Scientist: The target is the sulfur carrier subunit of molybdopterin synthase from Pseudomonadota, and the binder is a nanobody.

The target sequence is: MDIKVRYFASMRDRMGRAEETVTVERDGITVEELWRQVAGGQEMPPNLLIAVNMEYTDASRQLKSGDEVAFFPPVTGG

The starting nanobody, numbered sequentially rather than by an antibody scheme, is: QVQLVESGGGMVQPGGSLRLSCAASGFTYSYSIDSWVRRAPGKGPEWVSTIIEGEPGPSYAESVEGRFTISRDNAKNTLYLQMNSLKPEDTALYYCAKMILGYGGELGTYWGQGTQVTVSS

Predicted structure:
């Protein structure tokens, strides 16, 4: 299945690209599993903001073909 | 109560311009991600553009890059989409969306009612 991934604001610099299409081996992978595929060994930042189809969600969200995943920079308390 | 109200849609000939507005009221947040999303007849939602308060560089879908400009007026709490060089394929219902992080860490996603843009001779 194919997933569109978009990186916004400083996430573009962190990932080195603004977007990509990711082909995954199975239906129903989670956002966390997708992160491991795109991030080259980087751990997912704490408090990373995640949207699927422009709705906030979390890393446990299961994905389906045609979903669009957006990553936004983490927001910290200080 | 929170409210998002889009305006500025209408009919325009190909090559024309329109400016959409999205007036926001009643929101309280520490962080906001503001987007335009459009739905053409017979199609699903299509992301158009996003601007993030306090971050550099808005983002655009490839299909509109170079023609559309997203901006905010924080004093008026209003999001804009300047659409130039309009094409028939830009015909759609345009929605603003606001994705907020509240001061207590609560997340919210809110949508306006949409404003119709029709590009036709």
């Amino acid at each position: 299945m194919d997933i569109k991934v978009r990186y916004f604001a400083s996430m573009r610099d962190r990932m080195g690209r603004a977007e990509e299409t990711v082909t995954v081996e199975r239906d129903g992978i989670t956002v966390e599993e997708l992160w491991r595929q795109v991030a080259g060994g980087q751990e997912m930042p704490p408090n990373l903001l995640i949207a699927v189809n422009m709705e906030y969600t979390d890393a446990s969200r299961q994905l389906k073909s045609g979903d669009e995943v957006a990553f936004f920079p983490p927001v910290t308390g200080g | 109560q929170v409210q998002l109200v889009e305006s500025g849609g209408g009919m325009v000939q190909p090559g024309g311009s329109l400016r959409l507005s999205c007036a926001a009221s009643g929101f309280t947040y520490s962080y906001s991600i503001d987007s335009w999303v459009r739905r053409a007849p017979g199609k699903g939602p299509e992301w158009v553009s996003t601007i993030i308060e306090g971050e550099p560089g808005p983002s655009y879908a490839e299909s509109v890059e170079g023609r559309f400009t997203i901006s905010r007026d924080n004093a008026k709490n209003t999001l804009y989409l300047q659409m130039n060089s309009l094409k028939p394929e830009d015909t759609a219902l345009y929605y603003c969306a606001k994705m907020i992080l509240g001061y207590g860490g609560e997340l919210g996603t809110y949508w306006g009612q949409g404003t119709q843009v029709t590009v036709s001779s």

What is the site like?

Colleague: It is a largely hydrophobic surface of strands and loops, including target F8, M54, Y56 and F72, with charged R12 and E55 alongside. All three nanobody CDR loops and some framework residues meet it. The structures and effects I describe are computed predictions, plausible but unverified by measurement.

Scientist: Each candidate edits the parent, the best nanobody so far. With I33L, is binding tightened or loosened?

Colleague: Greatly loosened, the prediction says. I33 in CDR1 rests against target Y56 and F72, while leucine yields no reliable pose. Both are hydrophobic, so shape may matter here.

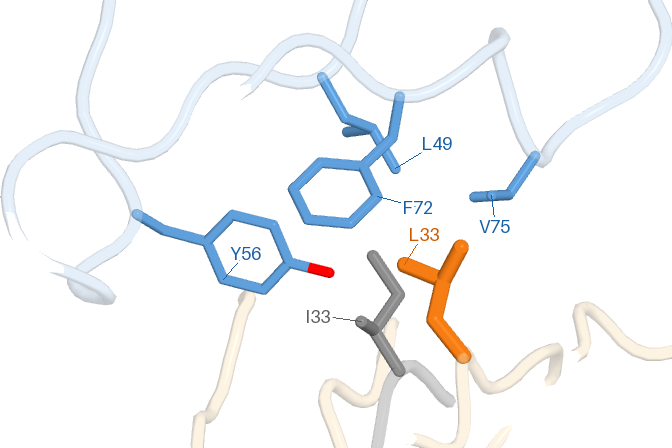
I33L is shown with the old side chain gray, the new one orange, and target L49, Y56, F72 and V75 blue. Each close-up shows one of several predicted models, with close polar atoms joined by dashes; the description keeps to bonds found in a majority of the models.

Scientist: What happens to binding with S59Y?

Colleague: It is predicted to rise, and this becomes the parent. The CDR2 serine touches target F8 and hydrogen-bonds to R12. Tyrosine lies against both and hydrogen-bonds to the target's A9 backbone. That broader contact apparently outweighs losing the bonds to R12 from binder S59 and G57.

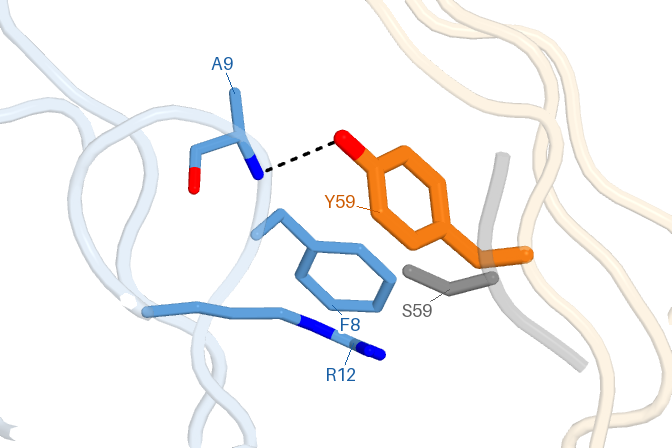
S59Y is shown beside target F8, A9 and R12.

Scientist: Would I33F be worth keeping?

Colleague: No, predicted binding declines sharply. Isoleucine touches target F72, and phenylalanine leaves the complex without a dependable arrangement. The ring may be too bulky.

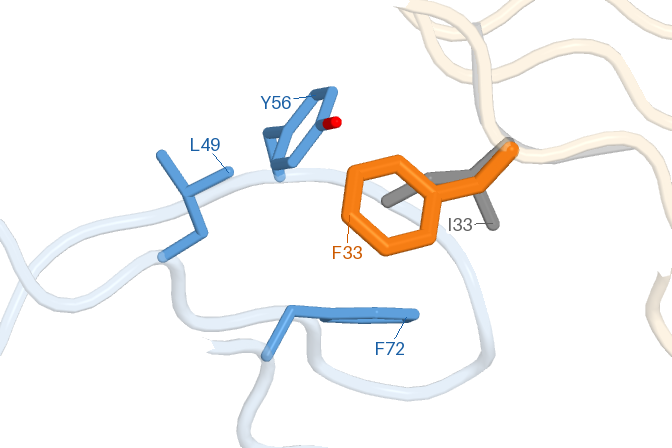
I33F appears with target L49, Y56 and F72.

Scientist: Does E55R+Y59W+I100T tighten or loosen binding?

Colleague: It loosens it, as modelled. Tryptophan covers target F8, A9 and R12 but loses tyrosine's backbone bond, a possible cause. Binder positions 55 in CDR2 and 100 in CDR3 only graze the target before and after, though their effects aren't separated.

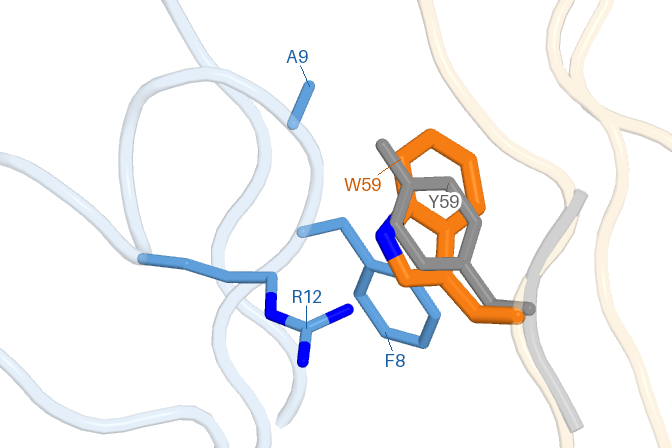
Y59W appears with target F8, A9 and R12.

Scientist: What happens with Y31P+Y59R+M99Q?

Colleague: Expected binding falls steeply, with no trustworthy pose. In the parent, CDR1's Y31 meets target L49 and V75, while CDR3's M99 nestles among target A51, M54, Y56 and F72. Replacing both along with Y59 puts several contacts at risk together.

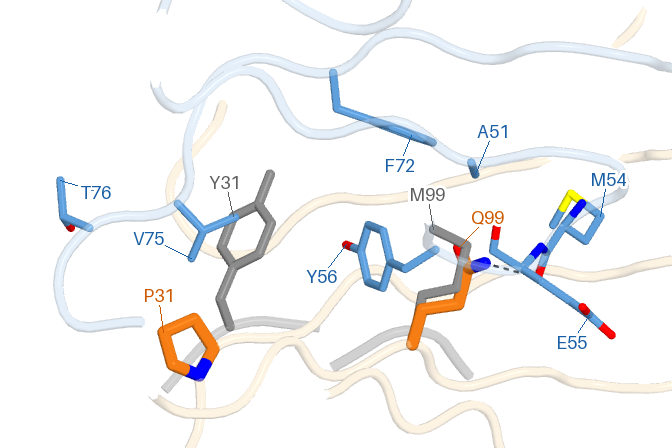
M99Q and Y31P are shown with target A51, M54, Y56, F72 and V75.

Scientist: Is Y59H+I100V+T109N worth adopting?

Colleague: Not especially; predicted binding barely changes, so the parent stays. Histidine reproduces tyrosine's contacts, including the bond to target A9, and position 100 still skims target Y56. At 109 in CDR3, asparagine preserves threonine's contact with target E55 and hydrogen bond to the Y56 backbone, while also leaning on Y56.

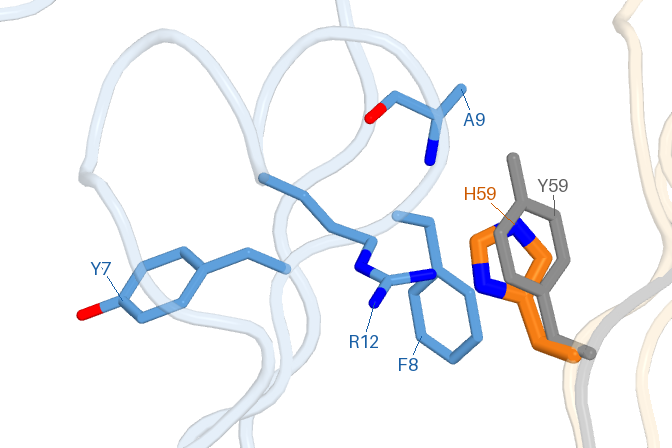
Y59H is drawn with target Y7, F8, A9 and R12.

Scientist: With Y31L+I33L+S35D, is binding tighter or looser?

Colleague: Much looser in the prediction, with no settled pose. I33L, already unfavorable alone, could suffice. S35D also puts a charge where CDR1 brushes the hydrophobic target M54, but neither it nor Y31L can be judged separately.

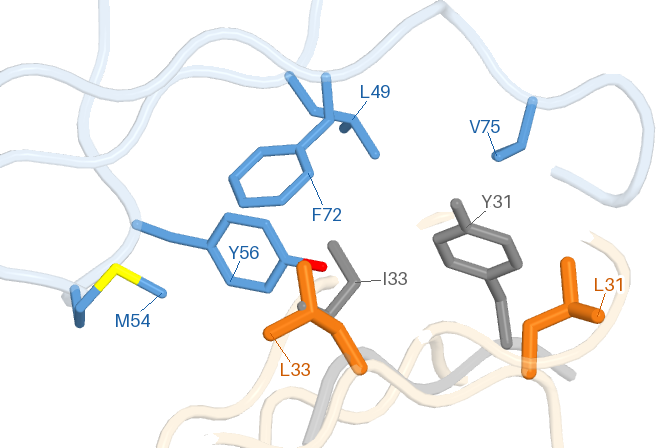
Y31L and I33L are laid onto the parent's pose beside target L49, M54, Y56, F72 and V75.

Scientist: What does Y59R alone do to binding?

Colleague: Predicted binding plunges, and the nanobody's placement becomes uncertain. The ring that meets target F8 and R12 is gone, and a positive charge beside R12 may be repelled.

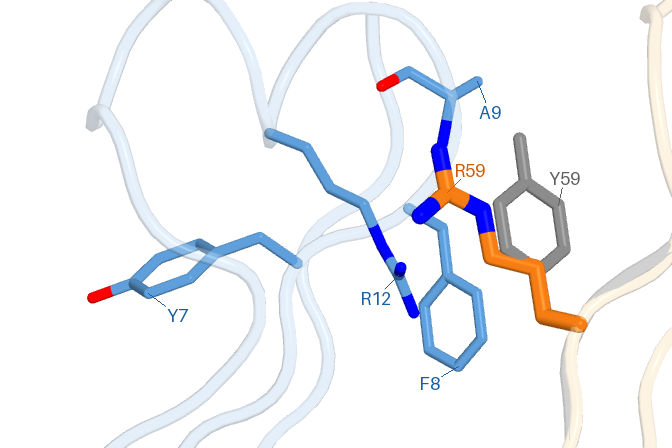
Y59R is laid onto the parent's pose near target Y7, F8, A9 and R12.

Scientist: Would T109K be worth keeping?

Colleague: No, computed binding declines greatly. Lysine might seem a natural partner for target E55, yet no convincing pose emerges. Its long chain may not fit where threonine or asparagine bonds to the target's Y56 backbone.

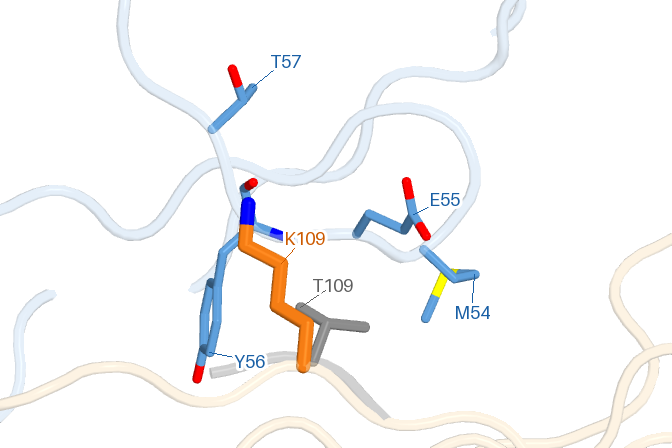
T109K is laid onto the parent's pose near target M54, E55, Y56 and T57.

Scientist: Does I52V tighten or loosen binding?

Colleague: It is expected to loosen it. This CDR2 position touches target F72 with either residue, but valine is one carbon smaller and probably fills the space less well.

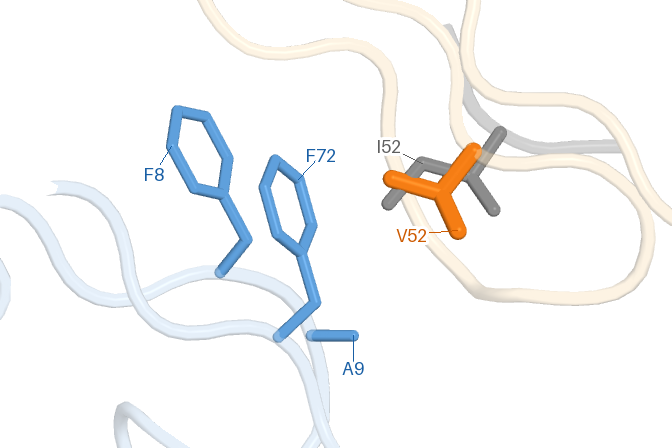
I52V appears with target F8, A9 and F72.

Scientist: What happens with I33V+E55I+L107V?

Colleague: Modelled binding drops a long way, without a reliable pose. The edits shorten I33 against target F72 and CDR3's L107 against target Y56, and remove a charge near target A9. Lost packing is plausible, but no edit is isolated.

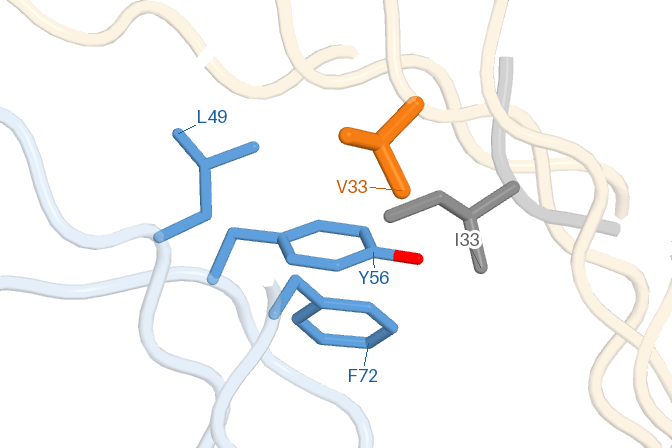
I33V is shown beside target L49, Y56 and F72.

Scientist: Is T50F worth adopting?

Colleague: No, predicted binding is far weaker. This CDR2 threonine touches target F8, and phenylalanine reaches F72 too. Some contacts appear elsewhere, but binder Y59 loses its bond to target A9, and binder W47 and M99 part from target R6 and A51, respectively. The added bulk seems to displace useful interactions.

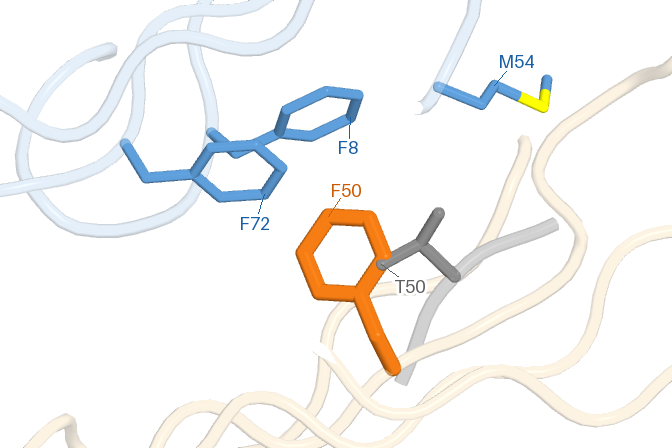
T50F is drawn with target F8, M54 and F72.

Scientist: With Y59N, is binding tightened or loosened?

Colleague: Loosened, by the look of the model. Asparagine retains target F8 but loses R12 and the A9 bond, perhaps for lack of reach. Binder T109 also loses its contacts, and M99 leaves target A51.

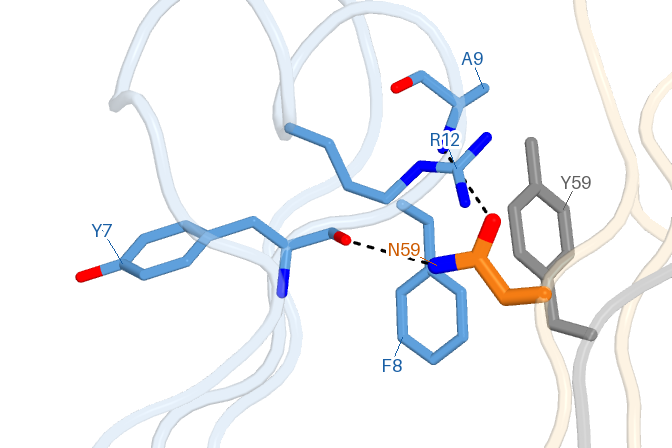
Y59N appears with target Y7, F8, A9 and R12.

Scientist: What happens to binding with S30Q+I33V+Y59M?

Colleague: It is predicted to go down. Q30 in CDR1 newly grazes target V75, and V33 still meets target F72. Methionine covers target F8 and R12 without bonding to A9. Binder T109's bond also shifts from target Y56 to M54, and binder W47 leaves M54, so several losses could contribute.

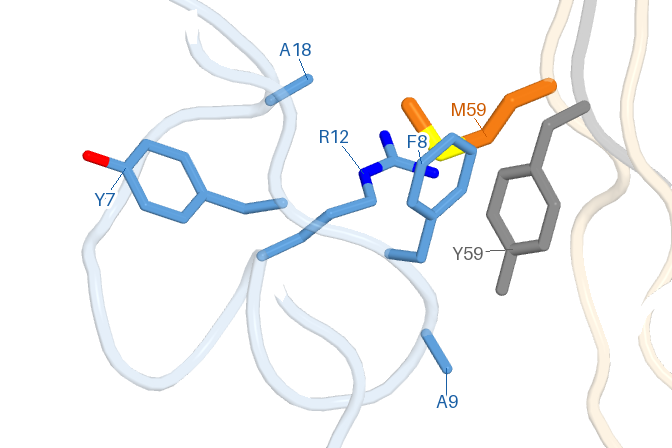
Y59M is shown with target Y7, F8, A9, R12 and A18.

Scientist: Would L101R be worth keeping?

Colleague: Yes, predicted binding improves, making this the parent. Arginine rests on target V75 just as the CDR3 leucine does. Binder P45 gains contact with target N53, and binder L107 with target L49, so the benefit may be indirect.

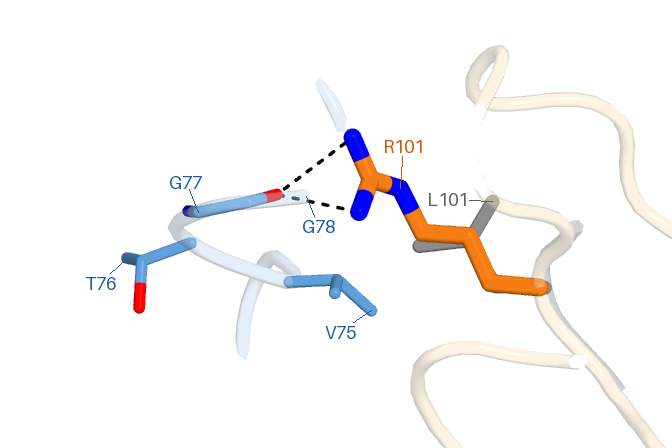
L101R is drawn beside target V75, T76, G77 and G78.

Scientist: Does I52L+R101P+T109A tighten or loosen binding?

Colleague: It loosens predicted binding severely, leaving no clear pose. Leucine changes the shape facing target F72, proline constrains CDR3 near target V75, and alanine removes a hydroxyl near the target's Y56 backbone. Any of these might hurt.

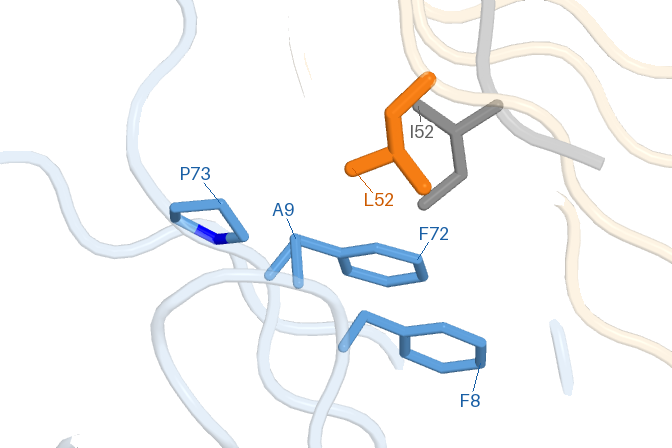
I52L appears with target F8, A9, F72 and P73.

Scientist: What happens with Y31L+E55D+G108T?

Colleague: Computed binding goes up, and all three edits enter the parent. Position 31 trades target V75 for T76, binder D55 keeps the contact with target A9, and CDR3 position 108 still only brushes target Y56. Binder R101 comes off V75. These contacts don't clearly explain the gain.

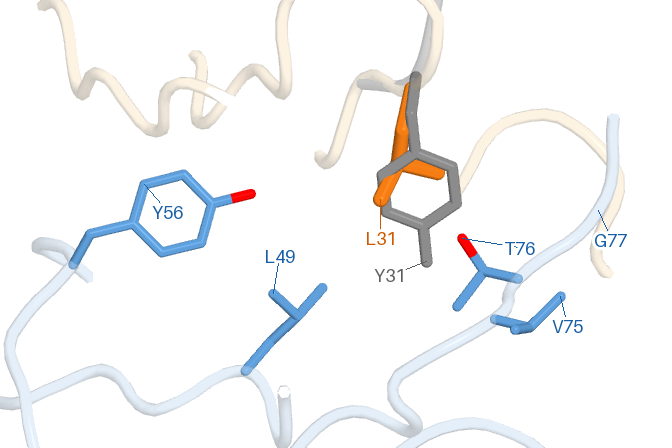
Y31L is shown with target L49, Y56, V75, T76 and G77.

Scientist: Is M99F worth adopting?

Colleague: No, expected binding declines heavily. Phenylalanine keeps target M54 and Y56 and adds E55, but loses A51 and F72. Binder L31 and P45 lose their contacts too. A rigid ring probably cannot follow methionine's flexible path.

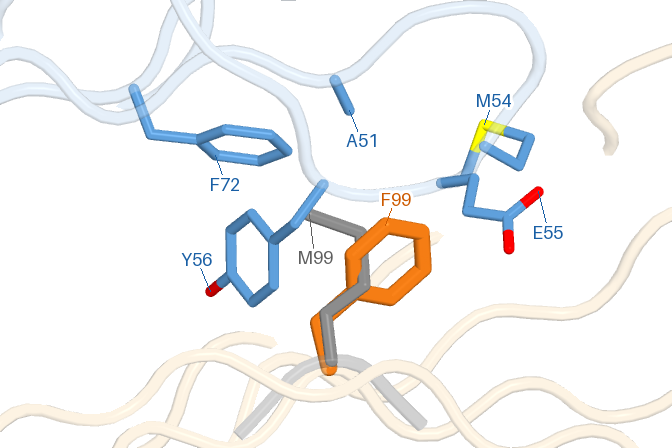
M99F is drawn with target A51, M54, E55, Y56 and F72.

Scientist: Which design comes out best overall?

Colleague: The one carrying Y31L+E55D+S59Y+L101R+G108T. Its interface is confidently modelled, and its predicted binding is far better than the starting nanobody's.

Its sequence is: QVQLVESGGGMVQPGGSLRLSCAASGFTYSLSIDSWVRRAPGKGPEWVSTIIEGDPGPYYAESVEGRFTISRDNAKNTLYLQMNSLKPEDTALYYCAKMIRGYGGELTTYWGQGTQVTVSS

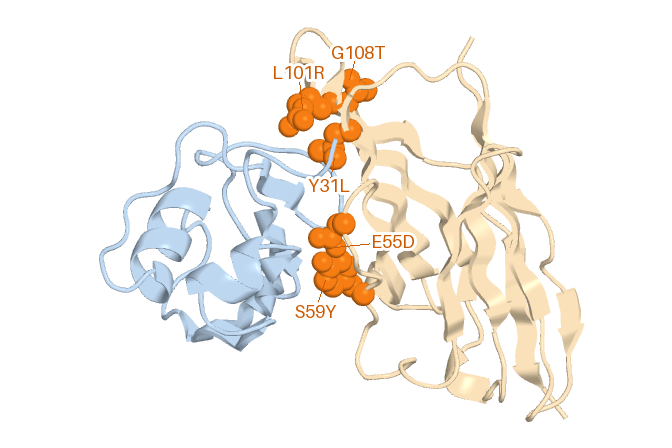
The final complex shows the target in pale blue and the binder in pale orange, with side chains that differ from the start as orange spheres.

Scientist: So what does this target want from a binder?

Colleague: The predictions favor closely fitted hydrophobic side chains: isoleucines at binder 33 and 52 against target F72, and flexible methionine at 99 among target A51, M54, Y56 and F72. Binder L107 also covers target Y56, while framework W47 and W111 meet target M54.

Around target F8, they favor a small residue at binder 50 and a ring at 59 that also hydrogen-bonds to the target's A9 backbone, meaning tyrosine or possibly histidine. Binder 109 suits a short polar residue, threonine or possibly asparagine, bonding to the target's Y56 backbone. Arginine suits binder 101, which in the final design bonds to the target's P74 backbone. Y31L+E55D+G108T is supported only as a set.

They argue against phenylalanine at binder 33, 50 or 99, long positive side chains at 59 or 109, and assuming that conservative edits such as I33L or I52V are harmless.